# Nanobody design against a WXG100 family protein

The target was a WXG100 family type VII secretion target from Acetobacteraceae.

Target sequence: MTVDDQAIVQEQLRQALDAFQKLQTLVLDAHRRLKGLPPAQVEAFWNGQGRRIDATLRSSAMQVEAAFKAFSATGQVASAKDRHLVTEARRYLAEGP

Starting nanobody, numbered sequentially along the chain: QVQLVESGGGLVQAGGTLKLSCAASGSTSGILIMAWYRQAPGKQRELVASILEDVLTNYADSVKGRFTISKDNAENTLYLRMNSLKPEDTAVYYCKALSKEDGRLYDYWGQGTQVTVSS

A model of the two together, with the target as the first chain:
Amino acid sequence: MTVDDQAIVQEQLRQALDAFQKLQTLVLDAHRRLKGLPPAQVEAFWNGQGRRIDATLRSSAMQVEAAFKAFSATGQVASAKDRHLVTEARRYLAEGP
Amino acid sequence: QVQLVESGGGLVQAGGTLKLSCAASGSTSGILIMAWYRQAPGKQRELVASILEDVLTNYADSVKGRFTISKDNAENTLYLRMNSLKPEDTAVYYCKALSKEDGRLYDYWGQGTQVTVSS
């Protein structure tokens, strides 16, 4: 395993986690904004933009899993914060679409 | 055990396009990283582009926006599409794989393919 291989897995994990965390924040903000709205408006949002947001979040979670698999395979240890985000991504993927 | 065979190198005019291929064979299910490296005469081998788990790409600053790495999983073939080629891209290009097999990491390298960019 080369120094480049170590840098590749570290950088990809960092980028994937950052992207996933930003998307989680977007989804949580969307849920807060929809709270208390009429059910028809909430349904319209999720049938429209919500589907794209969920598809993007799922893609991001898949990228976290791929990056972490390679990172772990190299024997490197992720921080507690990063492991928490990986757990969140894995839980999202396990829940399905 | 993985075997890597590059092809698609050659002579091209500046501004031109080439597509390199790297066919992977053998026990390929353990491959974690595939990458293109290059080595110009008198210079150290340098990382050009990488793909992690067949999806996550990265590029050297000198090739961003001009080169594209991709992989065809059905054919186990890694590609490097090189656009807007410059004389400074002249090098031997190497395919590299990092594979995890039976709990151990193995490095595999191709033989290299020559790319020559004329002004």
């Amino acid at each position: 395993m080369t120094v480049d291989d170590q840098a590749i897995v570290q950088e990809q994990l960092r980028q994937a986690l950052d992207a996933f965390q930003k998307l989680q924040t977007l989804v949580l903000d969307a849920h807060r904004r929809l709270k208390g709205l009429p059910p028809a408006q909430v349904e319209a949002f999720w049938n429209g933009q919500g589907r794209r947001i969920d598809a993007t979040l799922r893609s991001s979670a898949m990228q976290v899993e791929a990056a972490f698999k390679a990172f772990s395979a190299t024997g490197q240890v992720a921080s507690a914060k990063d492991r928490h985000l990986v757990t969140e991504a894995r839980r999202y993927l396990a829940e399905g679409p | 055990q993985v075997q890597l065979v590059e092809s698609g190198g050659g002579l091209v005019q500046a501004g031109g396009t080439l597509k390199l291929s790297c066919a992977a064979s053998g026990s390929t299910s353990g491959i974690l990283i595939m990458a293109w490296y290059r080595q110009a005469p008198g210079k150290q081998r340098e990382l050009v582009a990488s793909i992690l788990e067949d999806v996550l790409t990265n590029y050297a600053d000198s090739v961003k926006g001009r080169f594209t790495i991709s992989k065809d999983n059905a054919e186990n073939t890694l590609y490097l599409r090189m656009n807007s080629l410059k004389p400074e891209d002249t090098a031997v290009y190497y395919c590299k794989a990092l594979s995890k097999e039976d709990g151990r990491l193995y490095d595999y390298w191709g033989q290299g393919t020559q790319v020559t960019v004329s002004s």

All complex structures and binding effects below were computed predictions, not measurements.

## 1. Leu98Asn

The binder's Leu98, in CDR3, rested against target Met1 and Asp5. With Leu98Asn, the predicted result was a loss of binding, so the starting sequence remained the working design. The candidate could not be placed reliably on the target. A shorter, polar amide may have been a poor replacement for leucine's nonpolar contact with Met1.

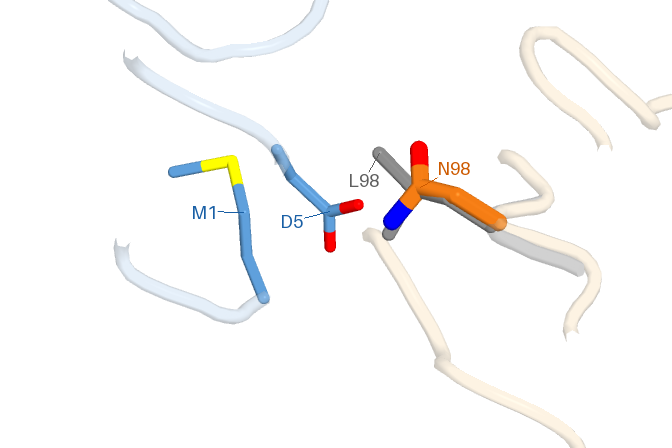
Leu98Asn overlaid on the earlier pose near target Met1 and Asp5, with the old side chain gray, the new one orange and target residues blue. Here and below, any dashes link polar atoms that lie close in one sampled model; the text counts only contacts that most of the models share.

## 2. Leu52Arg/Leu56Val

Both CDR2 leucines touched target Gln12 and Ala67, with Leu52 also reaching Ala70 and Leu56 reaching Gln63. The computed read on the pair was a probable loss in affinity, and it was dropped. No dependable pose emerged. A long, charged arginine may have suited the alanine-rich helix poorly, but valine's shorter reach could also have mattered.

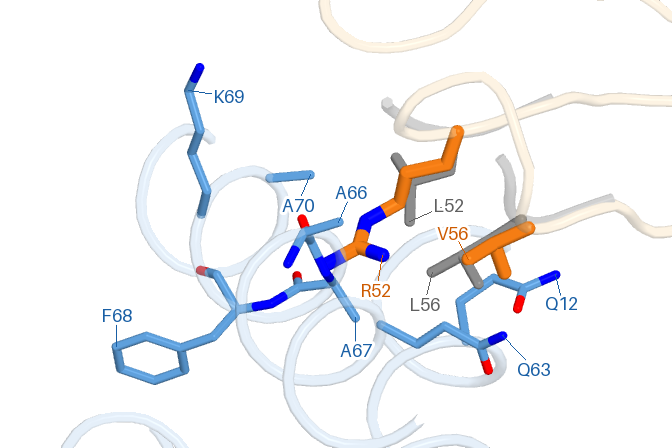
Leu52Arg/Leu56Val overlaid near target Gln12, Gln63, Ala67 and Ala70.

## 3. Leu52Ser/Asp107Ser

Binder Leu52 covered target Gln12, Ala67 and Ala70, while CDR3's Asp107 hydrogen-bonded to the target's Met1 backbone, close to the like-charged Asp5. The predicted effect on binding was unfavorable, and neither substitution was kept. The new contacts were uncertain. Any relief of charge repulsion may have been outweighed by losing leucine's packing or aspartate's hydrogen bond.

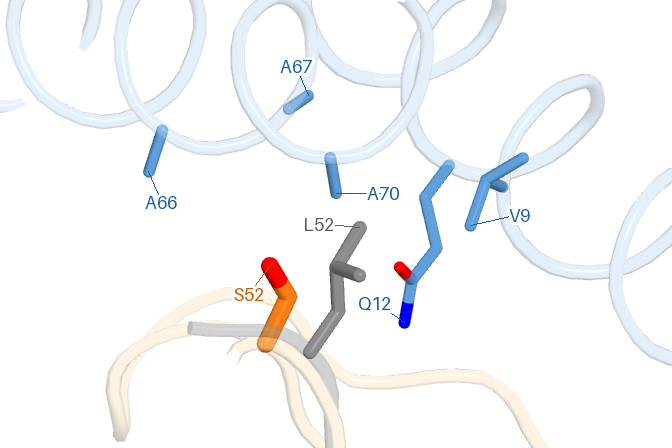
Leu52Ser with target Gln12, Ala67 and Ala70.

## 4. Thr57Ser

Thr57, in CDR2, made a backbone hydrogen bond to target Gln12. Taking on serine weakened modelled binding, so threonine stayed. The candidate's position on the target was unresolved. Serine has the same backbone groups, so the earlier contact did not explain the loss.

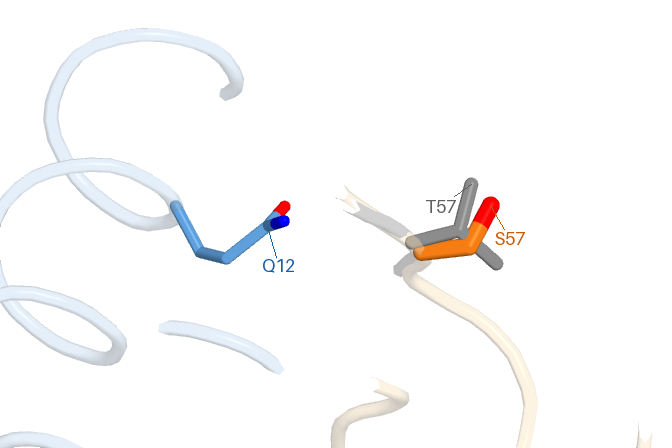
Thr57Ser with target Gln12.

## 5. Thr57Asn

Asparagine next replaced the same binder threonine, whose backbone bonded to target Gln12. The prediction read as a probable drop in affinity, and the working design was unchanged. There was no trustworthy pose to inspect. Both serine and asparagine lack threonine's beta branch, which may have helped hold the local backbone in shape.

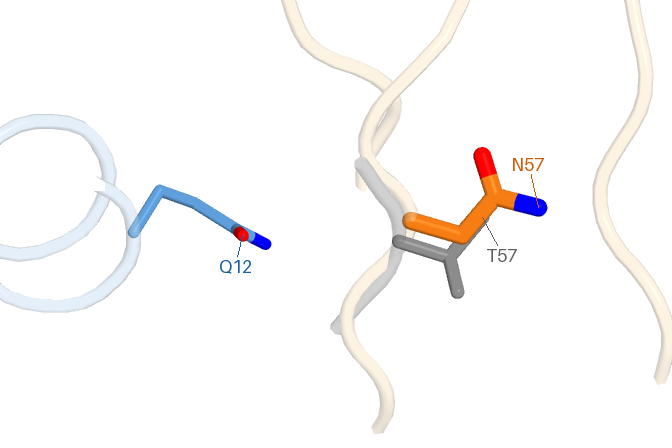
Thr57Asn with target Gln12.

## 6. Lys96Ser/Asp107Asn

In CDR3, Lys96 formed a salt bridge with target Asp5, and Asp107 bonded to the target's Met1 backbone. The computed effect on binding was unfavorable, and the pair was set aside. The binding arrangement was unclear. Giving up the salt bridge plausibly cost more than neutralizing Asp107 could return, although neither substitution was tested alone.

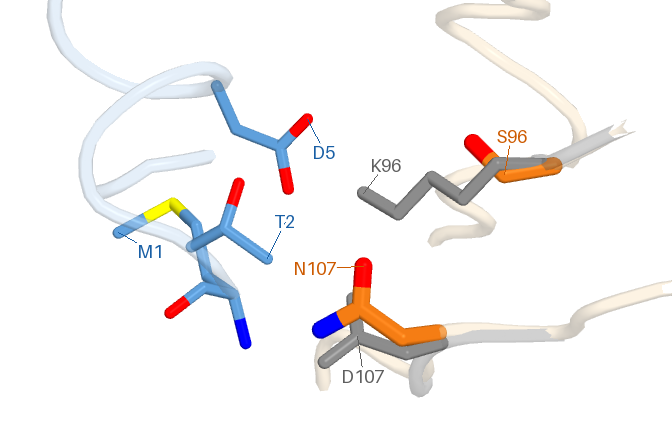
Lys96Ser/Asp107Asn overlaid near target Met1, Thr2 and Asp5.

## 7. Glu53Tyr/Leu98Arg

CDR2's Glu53 touched target Ala66 and formed a salt bridge with target Lys69, while binder Leu98 lay against target Met1 and Asp5. The expected result of both substitutions was weaker binding, so neither was retained. The complex was too uncertain to read. Losing the charge pair or putting arginine in a partly nonpolar site could each have contributed.

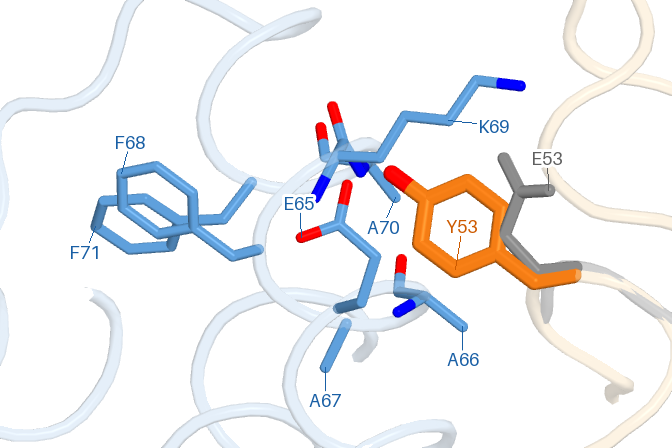
Glu53Tyr overlaid near target Ala66, Lys69 and Ala70.

## 8. Leu56Asn/Thr57Pro

Binder Leu56 contacted target Gln12, Gln63 and Ala67, and its neighbor Thr57 made the backbone bond to Gln12. The modelled read was probably lower affinity, leaving the working design as it was. No reliable placement was found. Asparagine offers less nonpolar surface, and proline restricts the backbone and removes its amide hydrogen, so either could have disturbed this stretch.

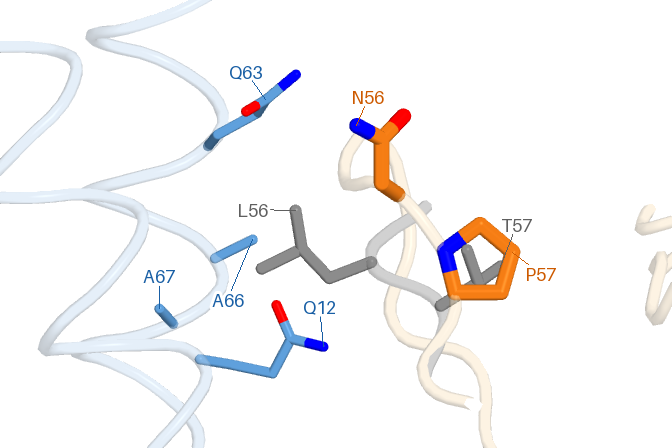
Leu56Asn/Thr57Pro overlaid near target Gln12, Gln63 and Ala67.

## 9. Leu32Ile

Leu32, in CDR1, only grazed target Lys69 and Ala73. The predicted effect of Leu32Ile on binding was strongly favorable, and this candidate became the working design. Ile32 settled against target Ala70 and Ala73. Branching closer to the backbone probably put nonpolar bulk where these small alanines left room on the helix surface.

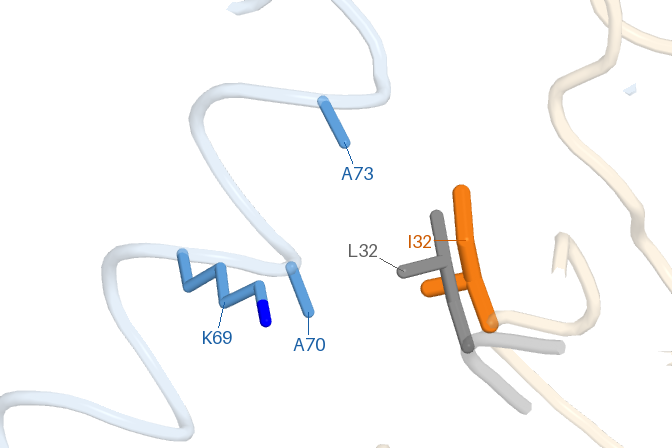
Leu32Ile with target Lys69, Ala70 and Ala73.

## 10. Ile33Tyr/Leu56His

CDR1's Ile33 sat against target Asp5 and Ile8, and binder Leu56 against target Gln12, Gln63 and Ala67. Adopting both substitutions produced a large loss of predicted binding, and they were discarded. The candidate had no well-defined pose. Bulkier, more polar rings may have fitted poorly at one or both aliphatic sites.

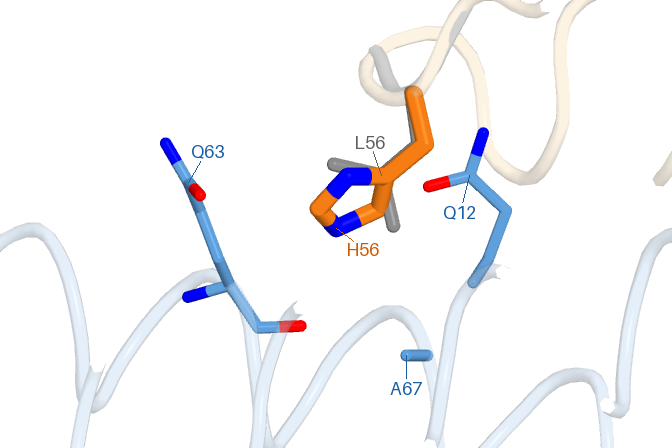
Leu56His overlaid near target Gln12, Gln63 and Ala67.

## 11. Leu56Ile/Leu105Phe

Binder Leu56 met target Gln12, Gln63 and Ala67, while CDR3's Leu105 touched target Met1 and Thr74. The computed read was a probable steep fall in affinity, so both leucines stayed.

The new side chains kept the same partners, and binder Val55 gained contact with target Ala66. However, binder Ser50 lost target Ile8, binder Leu52 lost target Val9, and the backbone bond from binder Thr57 to target Gln12 disappeared. One or both new shapes apparently shifted the wider interface despite preserving local contacts.

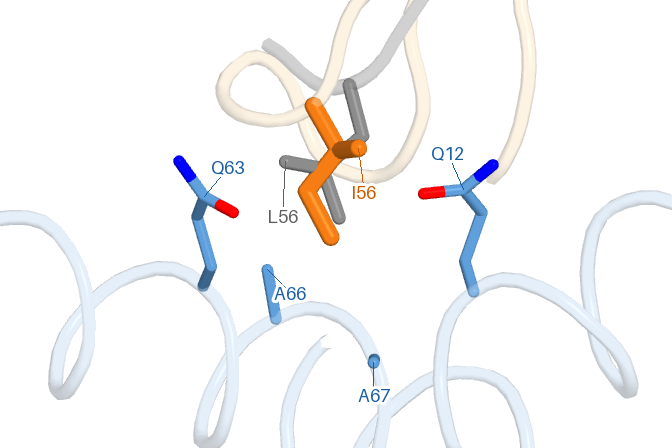
Leu56Ile with target Gln12, Gln63, Ala66 and Ala67.

## 12. Glu53Ser/Asp107Tyr

In the working design, Glu53 now lay against target Ala66 and Ala70, and Asp107 still bonded to the target's Met1 backbone. The modelled effect on binding was strongly unfavorable, and the pair was rejected. New contacts could not be assigned with confidence. Tyrosine may have broken that bond or crowded the target's N terminus, though this candidate could not separate the substitutions.

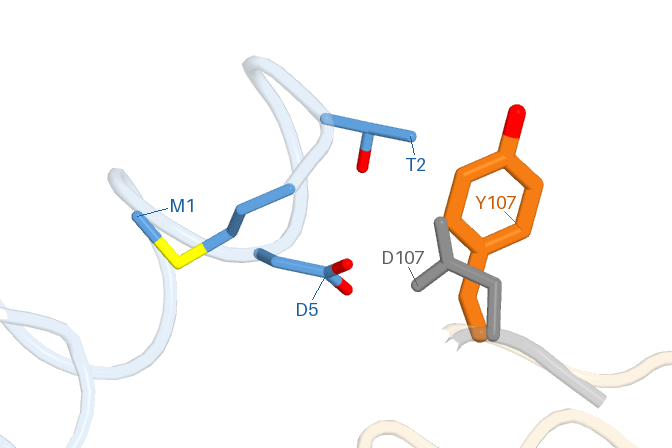
Asp107Tyr with target Met1, Thr2 and Asp5.

## 13. Leu52Lys/Leu98Asp

Binder Leu52 contacted target Val9, Gln12 and Ala70, and binder Leu98 contacted target Met1 and Asp5. With both replaced, the predicted result was far weaker binding, and the working design stood. No convincing pose was obtained. Both substitutions put charge into packing sites, and Asp98 may also have been repelled by target Asp5.

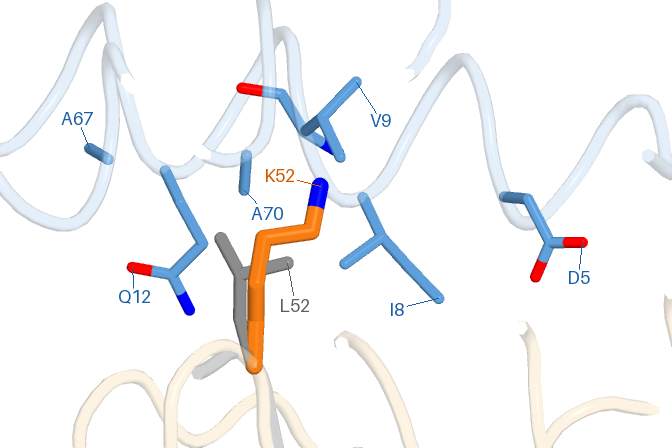
Leu52Lys overlaid near target Val9, Gln12 and Ala70.

## 14. Ile33Leu/Leu52Ile

Binder Ile33 touched target Asp5 and Ile8, while binder Leu52 touched target Val9, Gln12 and Ala70. The prediction read as a probable gain in affinity, and both substitutions joined Ile32 in the working design. Each new residue kept the same partners, and binder Leu56 additionally reached target Ala66. Rearranged branching at unchanged size probably refined the fit, though neither substitution could be credited alone.

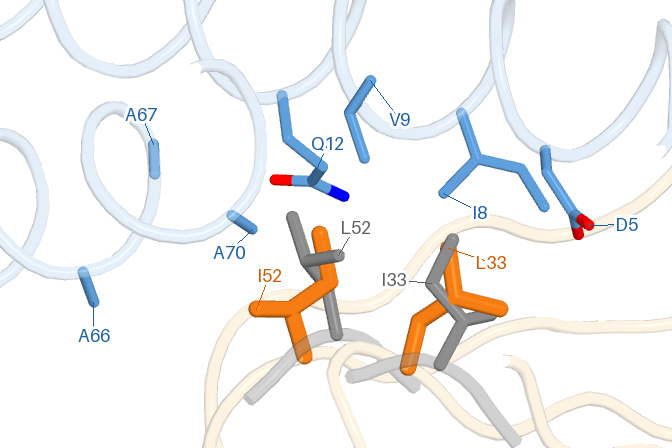
Ile33Leu/Leu52Ile with target Asp5, Ile8, Val9, Gln12 and Ala70.

## 15. Ile52Phe

The binder's new Ile52 lay among target Val9, Gln12 and Ala70. The computed effect of phenylalanine on binding was strongly unfavorable, so it was not carried forward. The candidate's orientation was uncertain. Since both side chains are nonpolar, the likely problem was a ring too large and rigid for the space between the target's helices.

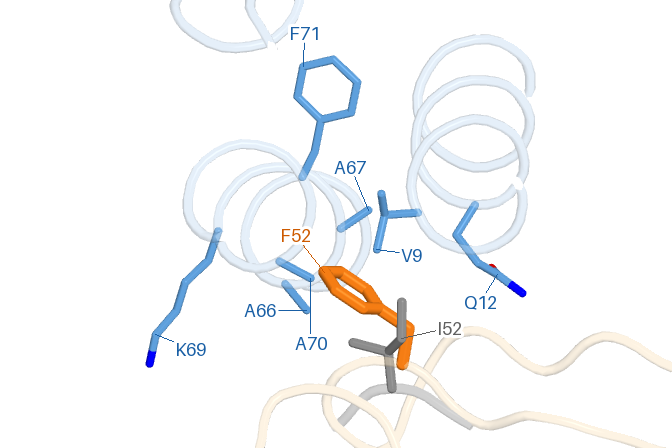
Ile52Phe overlaid near target Val9, Gln12 and Ala70.

## 16. Ile52Val/Glu53Ser

Binder Ile52 contacted target Val9, Gln12 and Ala70, while neighboring Glu53 by now touched only target Ala66. Taking on both substitutions improved predicted binding, and the candidate became the working design.

Val52 kept target Val9 and Gln12 but gave up Ala70. Ser53 stayed against target Ala66 and added a hydrogen bond to its backbone. That bond may have offset the reduced packing, although the two effects were not isolated. The gain also suggested that Asp107Tyr had been the main liability in candidate 12, albeit in a different background.

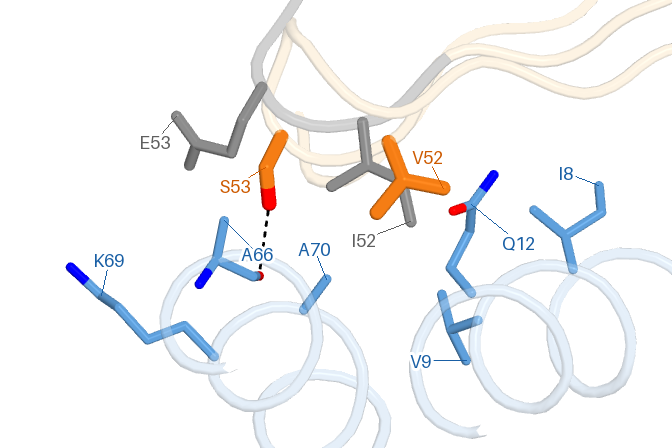
Ile52Val/Glu53Ser with target Val9, Gln12, Ala66 and Ala70.

## 17. Ser50Val

Ser50, in CDR2, rested against target Ile8. The modelled read on Ser50Val was a probable loss in affinity, and serine was retained. Val50 still touched that isoleucine, but binder Leu33 no longer did. Binder Val52 also lost target Val9, and binder Thr57 lost its backbone bond to target Gln12. The added bulk may have wedged the surfaces apart.

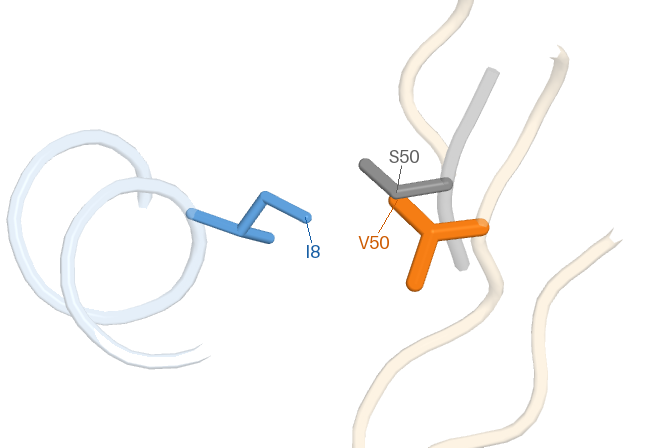
Ser50Val with target Ile8.

## Final design and target preferences

The best design was candidate 16, carrying Leu32Ile/Ile33Leu/Leu52Val/Glu53Ser relative to the start. Its predicted binding was far better than the starting nanobody's, with moderate confidence in the modelled interface.

Final sequence: QVQLVESGGGLVQAGGTLKLSCAASGSTSGIILMAWYRQAPGKQRELVASIVSDVLTNYADSVKGRFTISKDNAENTLYLRMNSLKPEDTAVYYCKALSKEDGRLYDYWGQGTQVTVSS

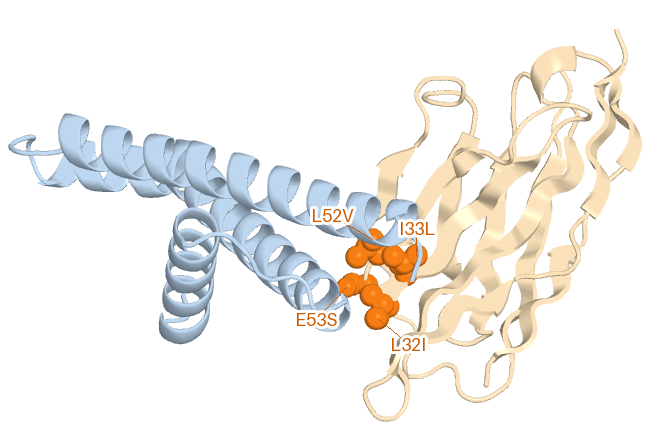
The whole final complex, with the target pale blue, the binder pale orange and side chains that differ from the start as orange spheres.

The predictions favored compact aliphatic side chains against the target's helices: binder Ile32 on Ala70 and Ala73, Leu33 on Asp5 and Ile8, Val52 on Val9 and Gln12, and Leu56 across Gln12, Gln63, Ala66 and Ala67. Only Leu32Ile gave a gain in isolation. Serine suited binder position 50 beside target Ile8, and position 53, where it bonded to the target's Ala66 backbone.

The favored design also kept binder Leu98 and Leu105 against target Met1, and framework Leu47 against target Ile8. Its polar links included a salt bridge from binder Lys96 to target Asp5, and hydrogen bonds from binder Tyr37 to target Asp4, from the binder backbone at 56 and 57 to target Gln12, and from binder Lys100 and Asp107 to the target backbone at Ala73 and Met1. Binder positions 37, 47 and 100 were never varied.

The predictions disfavored phenylalanine at binder position 52, valine at 50, asparagine at 98, and serine or asparagine at 57. Paired substitutions argued less directly against charge at 52 or 98, rings at 33, 56 or 105, and replacing Leu56, Lys96 or Asp107. Overall, predicted binding benefited from adjusting branching and trimming side chains, and suffered in candidates that added bulk or charge at packing sites.